Side-chain replacements in a minibinder against a bacterial DUF3224 protein

The surface covered by the binder was a stretch of beta strands and adjoining loops on a bacterial DUF3224 domain-containing protein. The strands presented methionines, glycines and a tyrosine, while the loops carried arginines. The binder was a helical protein of 74 residues.

Target sequence: MPFVTGEFEVAMKPESMSDVAAASGIGRMSLDKHYRGPLQAEGKGEMLAYMDRALGSGVYVAIERVTGALDGRSGSFLLHHTGVMTRGSPGLTVAVAPDSGSEQLAGLSGSLHIRIEGGKHYYDFEYAL

Starting binder sequence: SKKDTISDFFDLIILIGERYAKKYGLSDQEMVDNVLKVMLSFAKAGKKNYGDEAGELHLEMIPIAMKDLKKRQQ

Here is the predicted structure of the unmutated complex.
């Protein structure tokens, strides 16, 4: 399976919850990412999150559309994210949503891992076409 | 990685803290104090439940997140 590494920047912005969920304790954020390297793309998406500050627990889920080029193949795909904190113990899953690839990325599958080194965000993307 | 997930949650803590401060008219210093308190609570929970290394992982990420917060205040 191809494996590529690059950098990205991310901006998150708080957004209003739907009226149905306004009192739920869940927060919503927009996501705006810029991927550089073998994945040359912009990611735009939404995140829902909850935290229990006293216990150090929480969860976020997100879906983002990534549009651009992967190893020179143009198209778009969706990534789905689930981050979990269990009383201070973190876990994260980031993967390509099933059948979400378009254009030259039709049939794309894969998983993504994030690293932070020296204050910069890096991705490790393992994929198949 | 574990550090990446901690960083994501710290970013969320900052965003929530900034929104709370704006809504209730808190000073920049009050907002910073609140954000730091929550981050330390996560570190304390990690240490208590999973040992010193788990707590230290959170503590390592706090200065990075607080640097980003100071940048946003400009």
């Amino acid at each position: 399976m191809p494996f590529v590494t690059g950098e990205f920047e991310v901006a998150m912005k708080p957004e209003s919850m739907s009226d149905v969920a306004a009192a739920s304790g869940i927060g919503r954020m927009s996501l705006d990412k810029h991927y550089r390297g073998p994945l040359q793309a912009e990611g735009k998406g939404e995140m829902l999150a909850y935290m229990d500050r006293a216990l150090g627990s929480g969860v976020y889920v997100a879906i983002e559309r990534v549009t651009g080029a992967l190893d020179g193949r143009s198209g778009s795909f969706l990534l789905h994210h689930t981050g979990v904190m269990t009383r201070g113990s973190p876990g994260l899953t980031v993967a390509v949503a099933p059948d979400s690839g378009s254009e030259q990325l039709a049939g794309l599958s894969g998983s993504l891992h994030i690293r932070i080194e020296g204050g910069k965000h890096y991705y490790d993307f393992e994929y198949a076409l | 990685s574990k550090k990446d997930t901690i960083s994501d949650f710290f970013d969320l803590i900052i965003l929530i803290g900034e929104r709370y401060a704006k809504k209730y008219g808190l000073s920049d210093q009050e907002m910073v104090d609140n954000v730091l308190k929550v981050m330390l609570s996560f570190a304390k929970a990690g240490k208590k439940n999973y040992g010193d290394e788990a707590g230290e992982l959170h503590l390592e990420m706090i200065p990075i997140a607080m640097k980003d917060l100071k940048k946003r205040q400009q």

All structures and changes in binding were computed, and none was checked by experiment. Each candidate was built from and compared with the incumbent, the best design up to that point.

The first candidate changed binder Lys2 to Glu, Lys3 to Leu and Leu15 to Phe, all in helix 1. Lys2 had rested on target Pro90 and Leu15 on target Met12 and Pro14, while Lys3 had no steady partner. Predicted binding was greatly reduced. The binder could not be placed with confidence, so no contacts explained the loss.

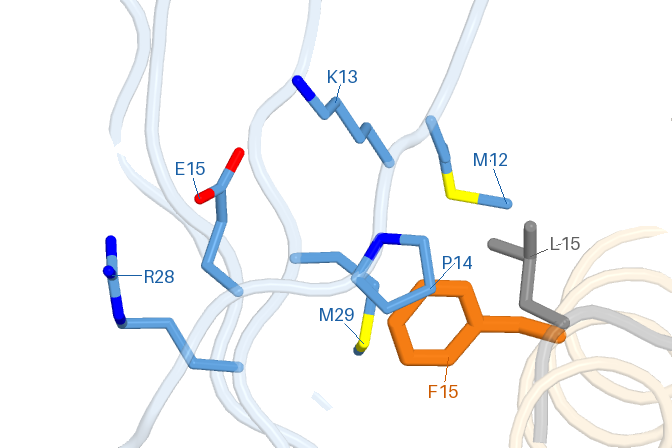
Leu15 to Phe, overlaid on the earlier pose near target Met12 and Pro14, with the old side chain gray, the new one orange and target residues blue. Throughout, dashed lines are the polar contacts of just the one model drawn; a bond that most other predictions lack is treated as absent in the text.

The second candidate combined Ser1 to Asn with Ile6 to Ala. The terminal serine had grazed target Ile114, and Ile6 in helix 1 had lain against target Pro90. By the model, this design was far less likely to bind, and its position was uncertain. Shortening Ile6 may have removed useful nonpolar contact, although neither replacement was tried alone.

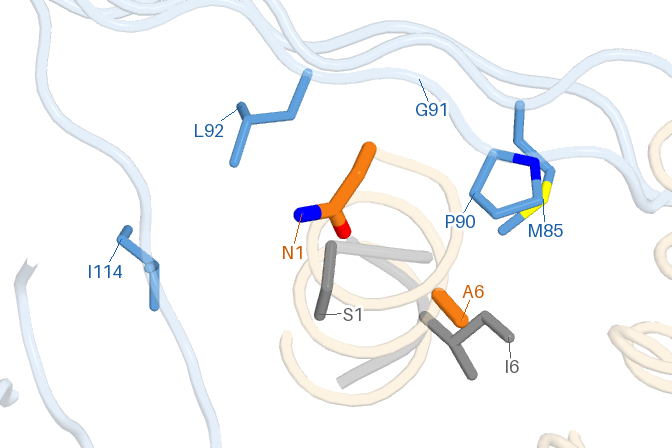
Ile6 to Ala and Ser1 to Asn, overlaid on the earlier pose near target Pro90 and Ile114.

Next came His58 to Met in helix 3, where the histidine had touched target Met85 and Gly88. The replacement was predicted to destabilize the complex severely, and no reliable arrangement emerged. A flexible thioether apparently could not stand in for the flat, polar ring beside this target loop.

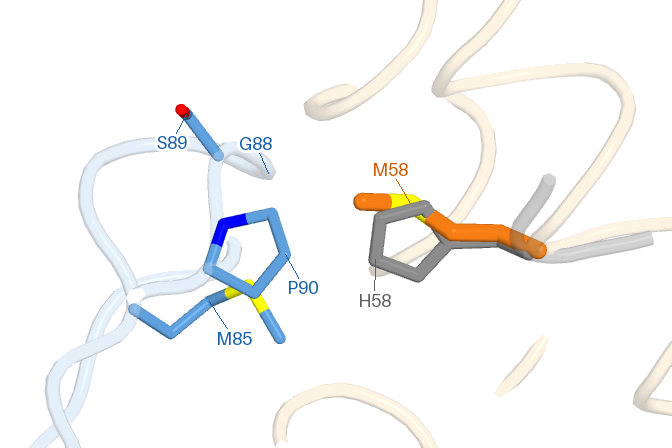
His58 to Met, overlaid on the earlier pose near target Met85 and Gly88.

The fourth candidate paired Phe9 to Leu with Gly46 to Ala. Phe9 had reached from helix 1 onto target Met51, Gly58 to Tyr60 and Gly83 to Met85, while Gly46 in helix 2 had brushed target Arg87 and Gly88. Predicted binding fell sharply, leaving no trustworthy structure. Strand glycines leave room for an aromatic ring that leucine may fill poorly, but the added methyl at position 46 could also have contributed.

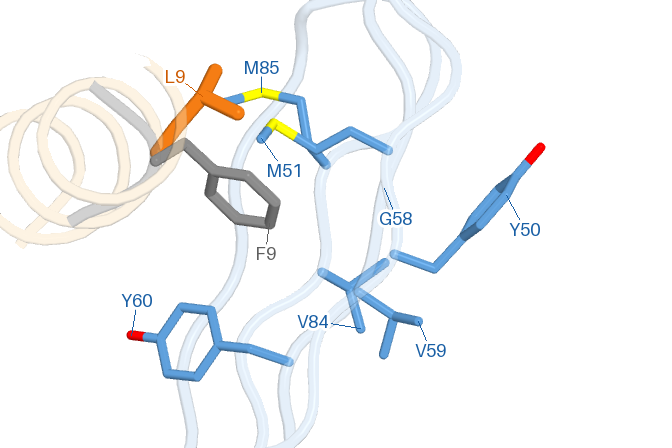
Phe9 to Leu, overlaid on the earlier pose among target Met51, Gly58, Tyr60 and Met85.

Ser7 to Val altered a helix 1 residue that lay against target Ile116. Predicted binding was essentially unchanged, and the starting design remained the incumbent. Valine met the same isoleucine, suggesting that extra nonpolar surface offered little there.

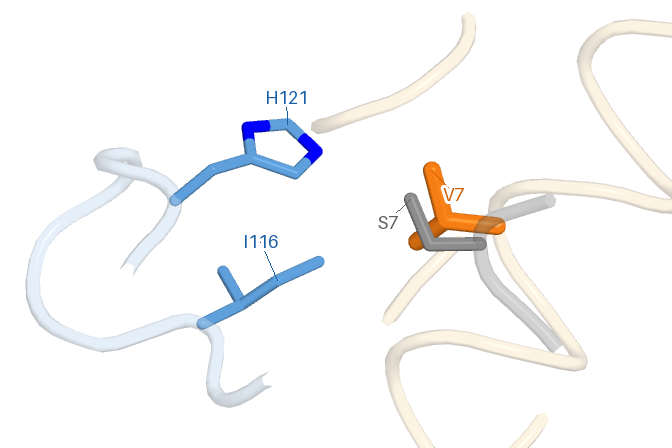
Ser7 to Val beside target Ile116 and His121.

One position along, the sixth candidate changed Asp8 to Ile. The aspartate had touched target Tyr60 and formed a hydrogen bond with it. This replacement was predicted to stabilize the complex greatly, and the candidate became the incumbent. Ile8 packed against target Tyr60 and Ile114, and binder Thr5 gained contact with target Leu92. Burying a carboxylate among these residues had probably cost more in lost hydration than its hydrogen bond repaid, whereas isoleucine suited the nonpolar surroundings.

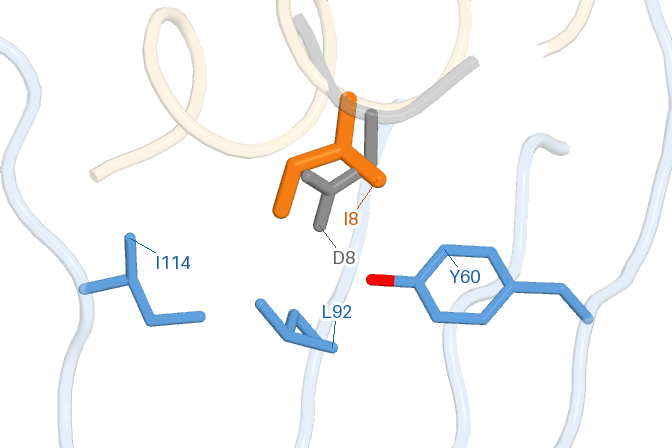
Asp8 to Ile among target Tyr60, Leu92 and Ile114.

The seventh candidate carried Ile8 to Asn, Arg19 to Tyr and Gly46 to His. Ile8 had contacted target Tyr60 and Ile114, Arg19 in helix 1 had touched target Pro14 and bonded to the Glu15 backbone, and Gly46 had skimmed target Arg87 and Gly88. Predicted binding was much reduced, with no dependable placement. A polar residue at position 8 plausibly undid the earlier gain, though either new ring might also have interfered.

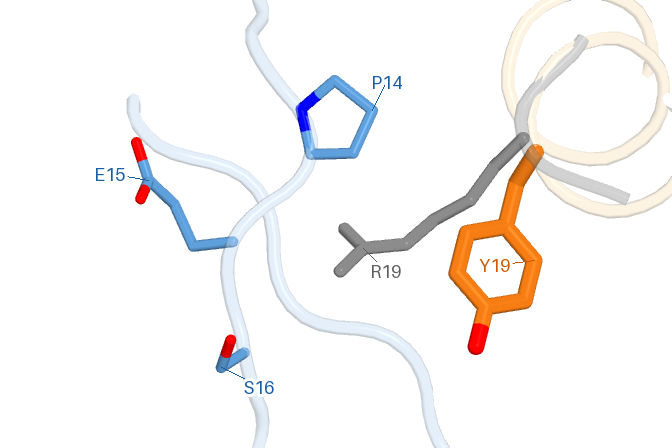
Arg19 to Tyr, overlaid on the earlier pose near target Pro14, Glu15 and Ser16.

Asp4 to Ala, Arg19 to Val and Tyr50 to His followed. Asp4 in helix 1 had lain on target Ile114 and Arg115, Arg19 on target Pro14, and Tyr50 in helix 2 along target Arg87 to Ser89. They had hydrogen-bonded to the target backbone at Ile116, Glu15 and Thr86, respectively. The candidate was about as likely to bind, by the model, and was not kept. Ala4 and Val19 retained packing without those bonds, and His50 bonded to the backbone of target Thr86 and Arg87. Binder Ser1 also bonded to target Ile114 and binder Asp11 met target Met12, so gains may have offset losses.

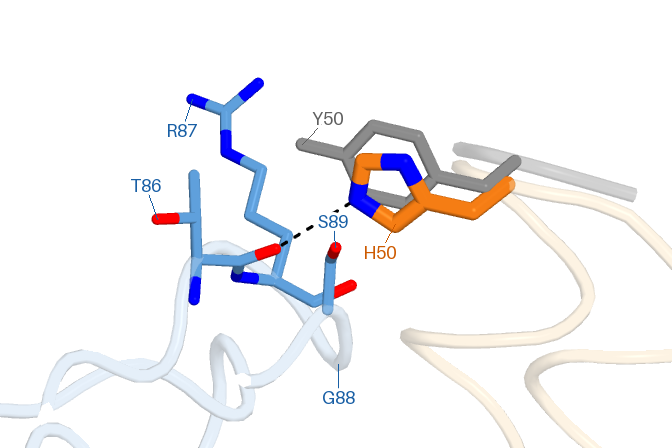
Tyr50 to His beside target Thr86, Arg87, Gly88 and Ser89.

The ninth candidate changed Thr5 to Ile, Leu12 to Ile and Gly46 to Arg. In helix 1, Thr5 had touched target Pro90 and Leu92, and Leu12 had nestled among target Met12, Met47, Met51 and Tyr60. Gly46 had bordered target Arg87 and Gly88. A large destabilization was predicted. Although Ile5 added target Gly91 and Arg46 bonded to the target Gly88 backbone, Ile12 missed target Met12. Binder Asp4 and Ile13 also lost target Ile114 and Met51, respectively, suggesting that helix 1 sat less well.

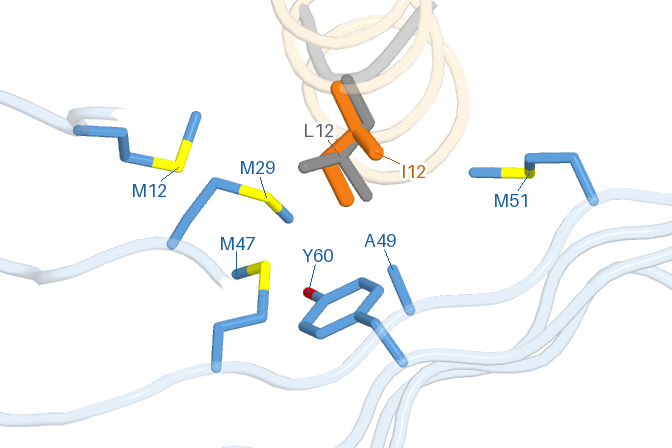
Leu12 to Ile among target Met12, Met47, Met51 and Tyr60.

Lys2 to His and Asp11 to His were tried together in helix 1. The lysine had leaned on target Pro90, and the aspartate had only just reached target Met12. Predicted binding dropped steeply. His2 nevertheless touched target Pro90 and bonded to its backbone, and His11 packed against target Met12, so the contacts did not explain the result.

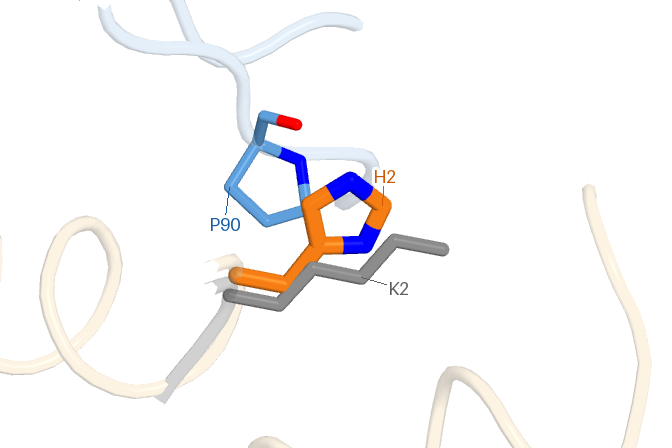
Lys2 to His beside target Pro90.

The eleventh candidate joined Tyr20 to Glu in helix 1 with Ser41 to Asn in helix 2. Tyr20 had lacked a consistent target contact, while Ser41 had hydrogen-bonded to the backbone of target Arg53. Predicted binding improved, and both replacements entered the incumbent. Asn41 kept the backbone bond, and Glu20 formed a salt bridge with the same arginine. The charge pair was a plausible cause, although its effect was not separated from that of Asn41.

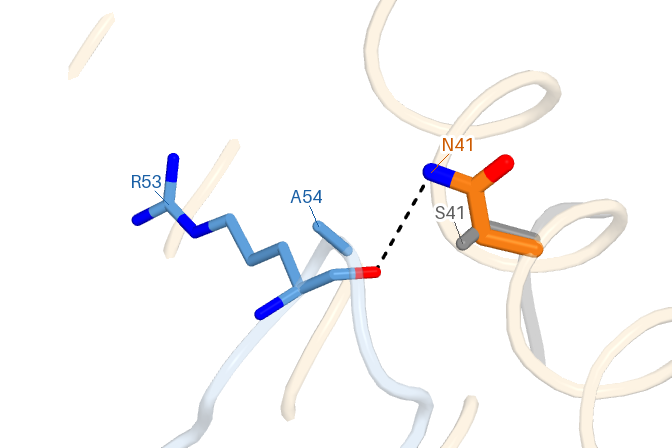
Ser41 to Asn beside target Arg53 and Ala54.

The next candidate brought Arg19 to Met, Ala45 to Leu and Gly46 to Leu. Arg19 had made glancing contact with target Pro14, Glu15 and Gly27. In helix 2, Ala45 had rested on target Arg87, and Gly46 had shared a backbone hydrogen bond with it. The model made binding far less likely and gave no convincing complex. Two leucines may have crowded the close approach of helix to loop, though position 19 changed as well.

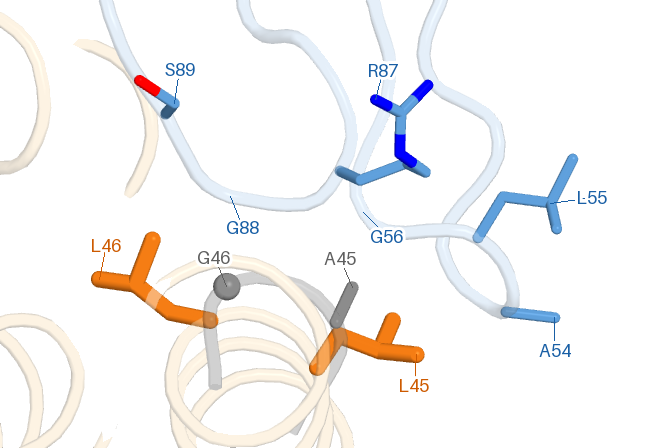
Ala45 to Leu and Gly46 to Leu near target Leu55, Arg87 and Gly88.

Phe9 to Arg, made alone, exchanged the ring that lay over target Gly58 and Gly83, amid Met51, Tyr60 and Met85. It was predicted to destabilize the complex strongly, and the binder found no well-defined position. The likely reason was that a charged, flexible chain neither filled this nonpolar hollow nor found a countercharge in it.

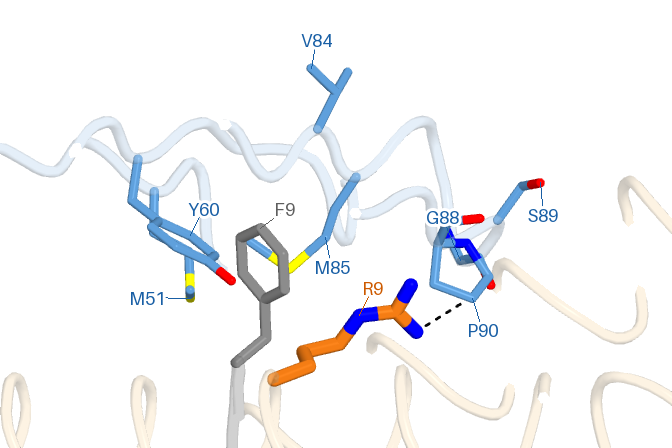
Phe9 to Arg among target Met51, Tyr60, Val84 and Met85.

The fourteenth candidate combined Thr5 to Met, Tyr50 to Thr and His58 to Tyr. Thr5 had contacted target Pro90 and Leu92, Tyr50 had hydrogen-bonded to target Thr86 and Arg87, and His58 had touched target Met85 and Gly88. Predicted binding was greatly reduced. Met5 added target Gly91, but Thr50 merely grazed target Ser89, and Tyr58 lost target Met85 while bonding to the Gly88 backbone. Binder Ile6 and Phe9 lost target Pro90 and Val59, respectively. A looser hold on the loop, a shift of helix 1, or both could have been responsible.

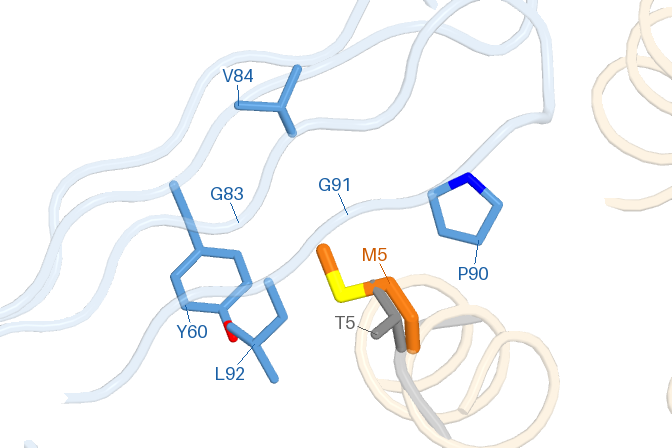
Thr5 to Met near target Pro90, Gly91 and Leu92.

Another candidate changed Asp4 to Ala, Ile16 to Gln and Arg19 to Val along helix 1. Asp4 had touched target Ile114 and Arg115 and bonded to the Ile116 backbone. Ile16 had scarcely reached target Arg53, and Arg19 had lain loosely near target Pro14. This design was more likely to bind, by the model, and became the incumbent. Ala4 packed along target Ile114 to Ile116, Gln16 against target Arg53 and Val19 against target Pro14. Binder Ser1 bonded to the backbone of target Ile114, and binder Leu12 reached target Met29. Ala4 and Val19 had earlier given no net gain, which hinted at a role for Gln16, but that candidate had also carried His50 and come from a different incumbent.

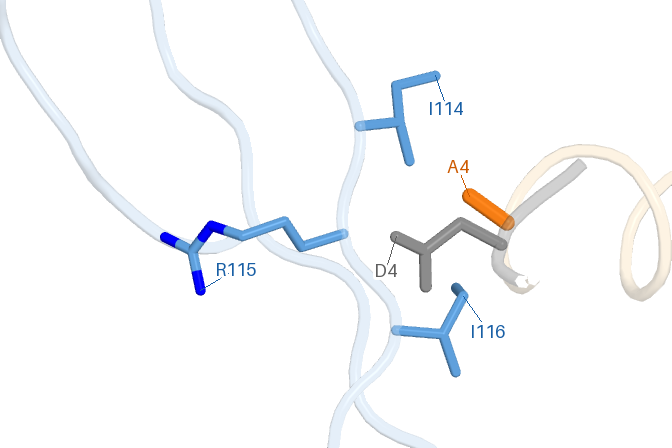
Asp4 to Ala beside target Ile114, Arg115 and Ile116.

The sixteenth candidate paired Asp11 to Asn with Phe42 to Arg. Asp11 had touched target Met12, while Phe42 in helix 2 had spanned target Arg53, Gly56 and Met85. Predicted binding was far weaker, and the complex could not be modelled reliably. Losing the ring and placing a positive charge near target Arg53 seemed the likelier cause, although Asn11 could not be excluded.

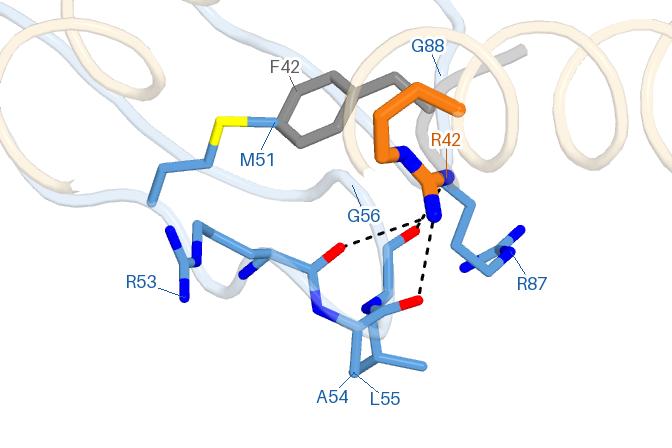
Phe42 to Arg near target Met51, Arg53, Gly56 and Arg87.

The best design overall was the fifteenth candidate, whose predicted binding was greatly improved over the start. It carried Asp4 to Ala, Asp8 to Ile, Ile16 to Gln, Arg19 to Val, Tyr20 to Glu and Ser41 to Asn.

Final binder sequence: SKKATISIFFDLIILQGEVEAKKYGLSDQEMVDNVLKVMLNFAKAGKKNYGDEAGELHLEMIPIAMKDLKKRQQ

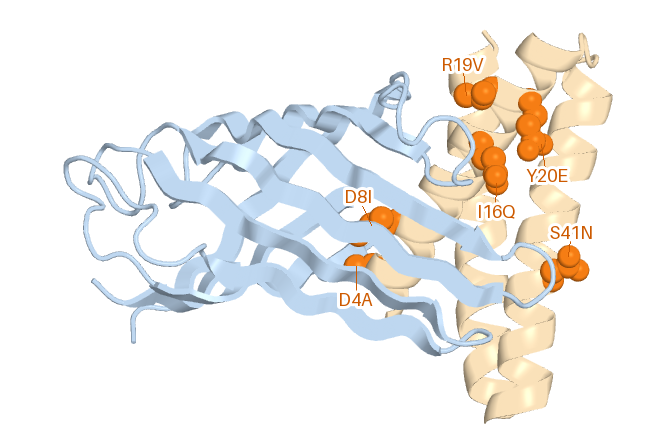
The whole final complex, with the target pale blue, the binder pale orange and side chains that differ from the start as orange spheres.

The predictions favored a nonpolar face on binder helix 1 against the target strands, with isoleucine at position 8 on target Tyr60 and phenylalanine at 9 over the strand glycines. They also favored histidine at binder position 58 beside target Met85 and Gly88. These preferences had the support of single replacements.

Grouped replacements pointed less firmly to binder Leu12 among the target methionines, Ile6 on target Pro90, Phe42 on target Met85, and a hydrogen-bonding ring at position 50. Around target Arg53, the favored binder residues were polar or acidic: Gln16, Glu20 and Asn41. The predictions argued against aspartate at binder position 8, arginine at 9 and methionine at 58. With less certainty, they also discouraged arginine at 42 and added bulk at 45 and 46, where helix 2 passed close to the target loop.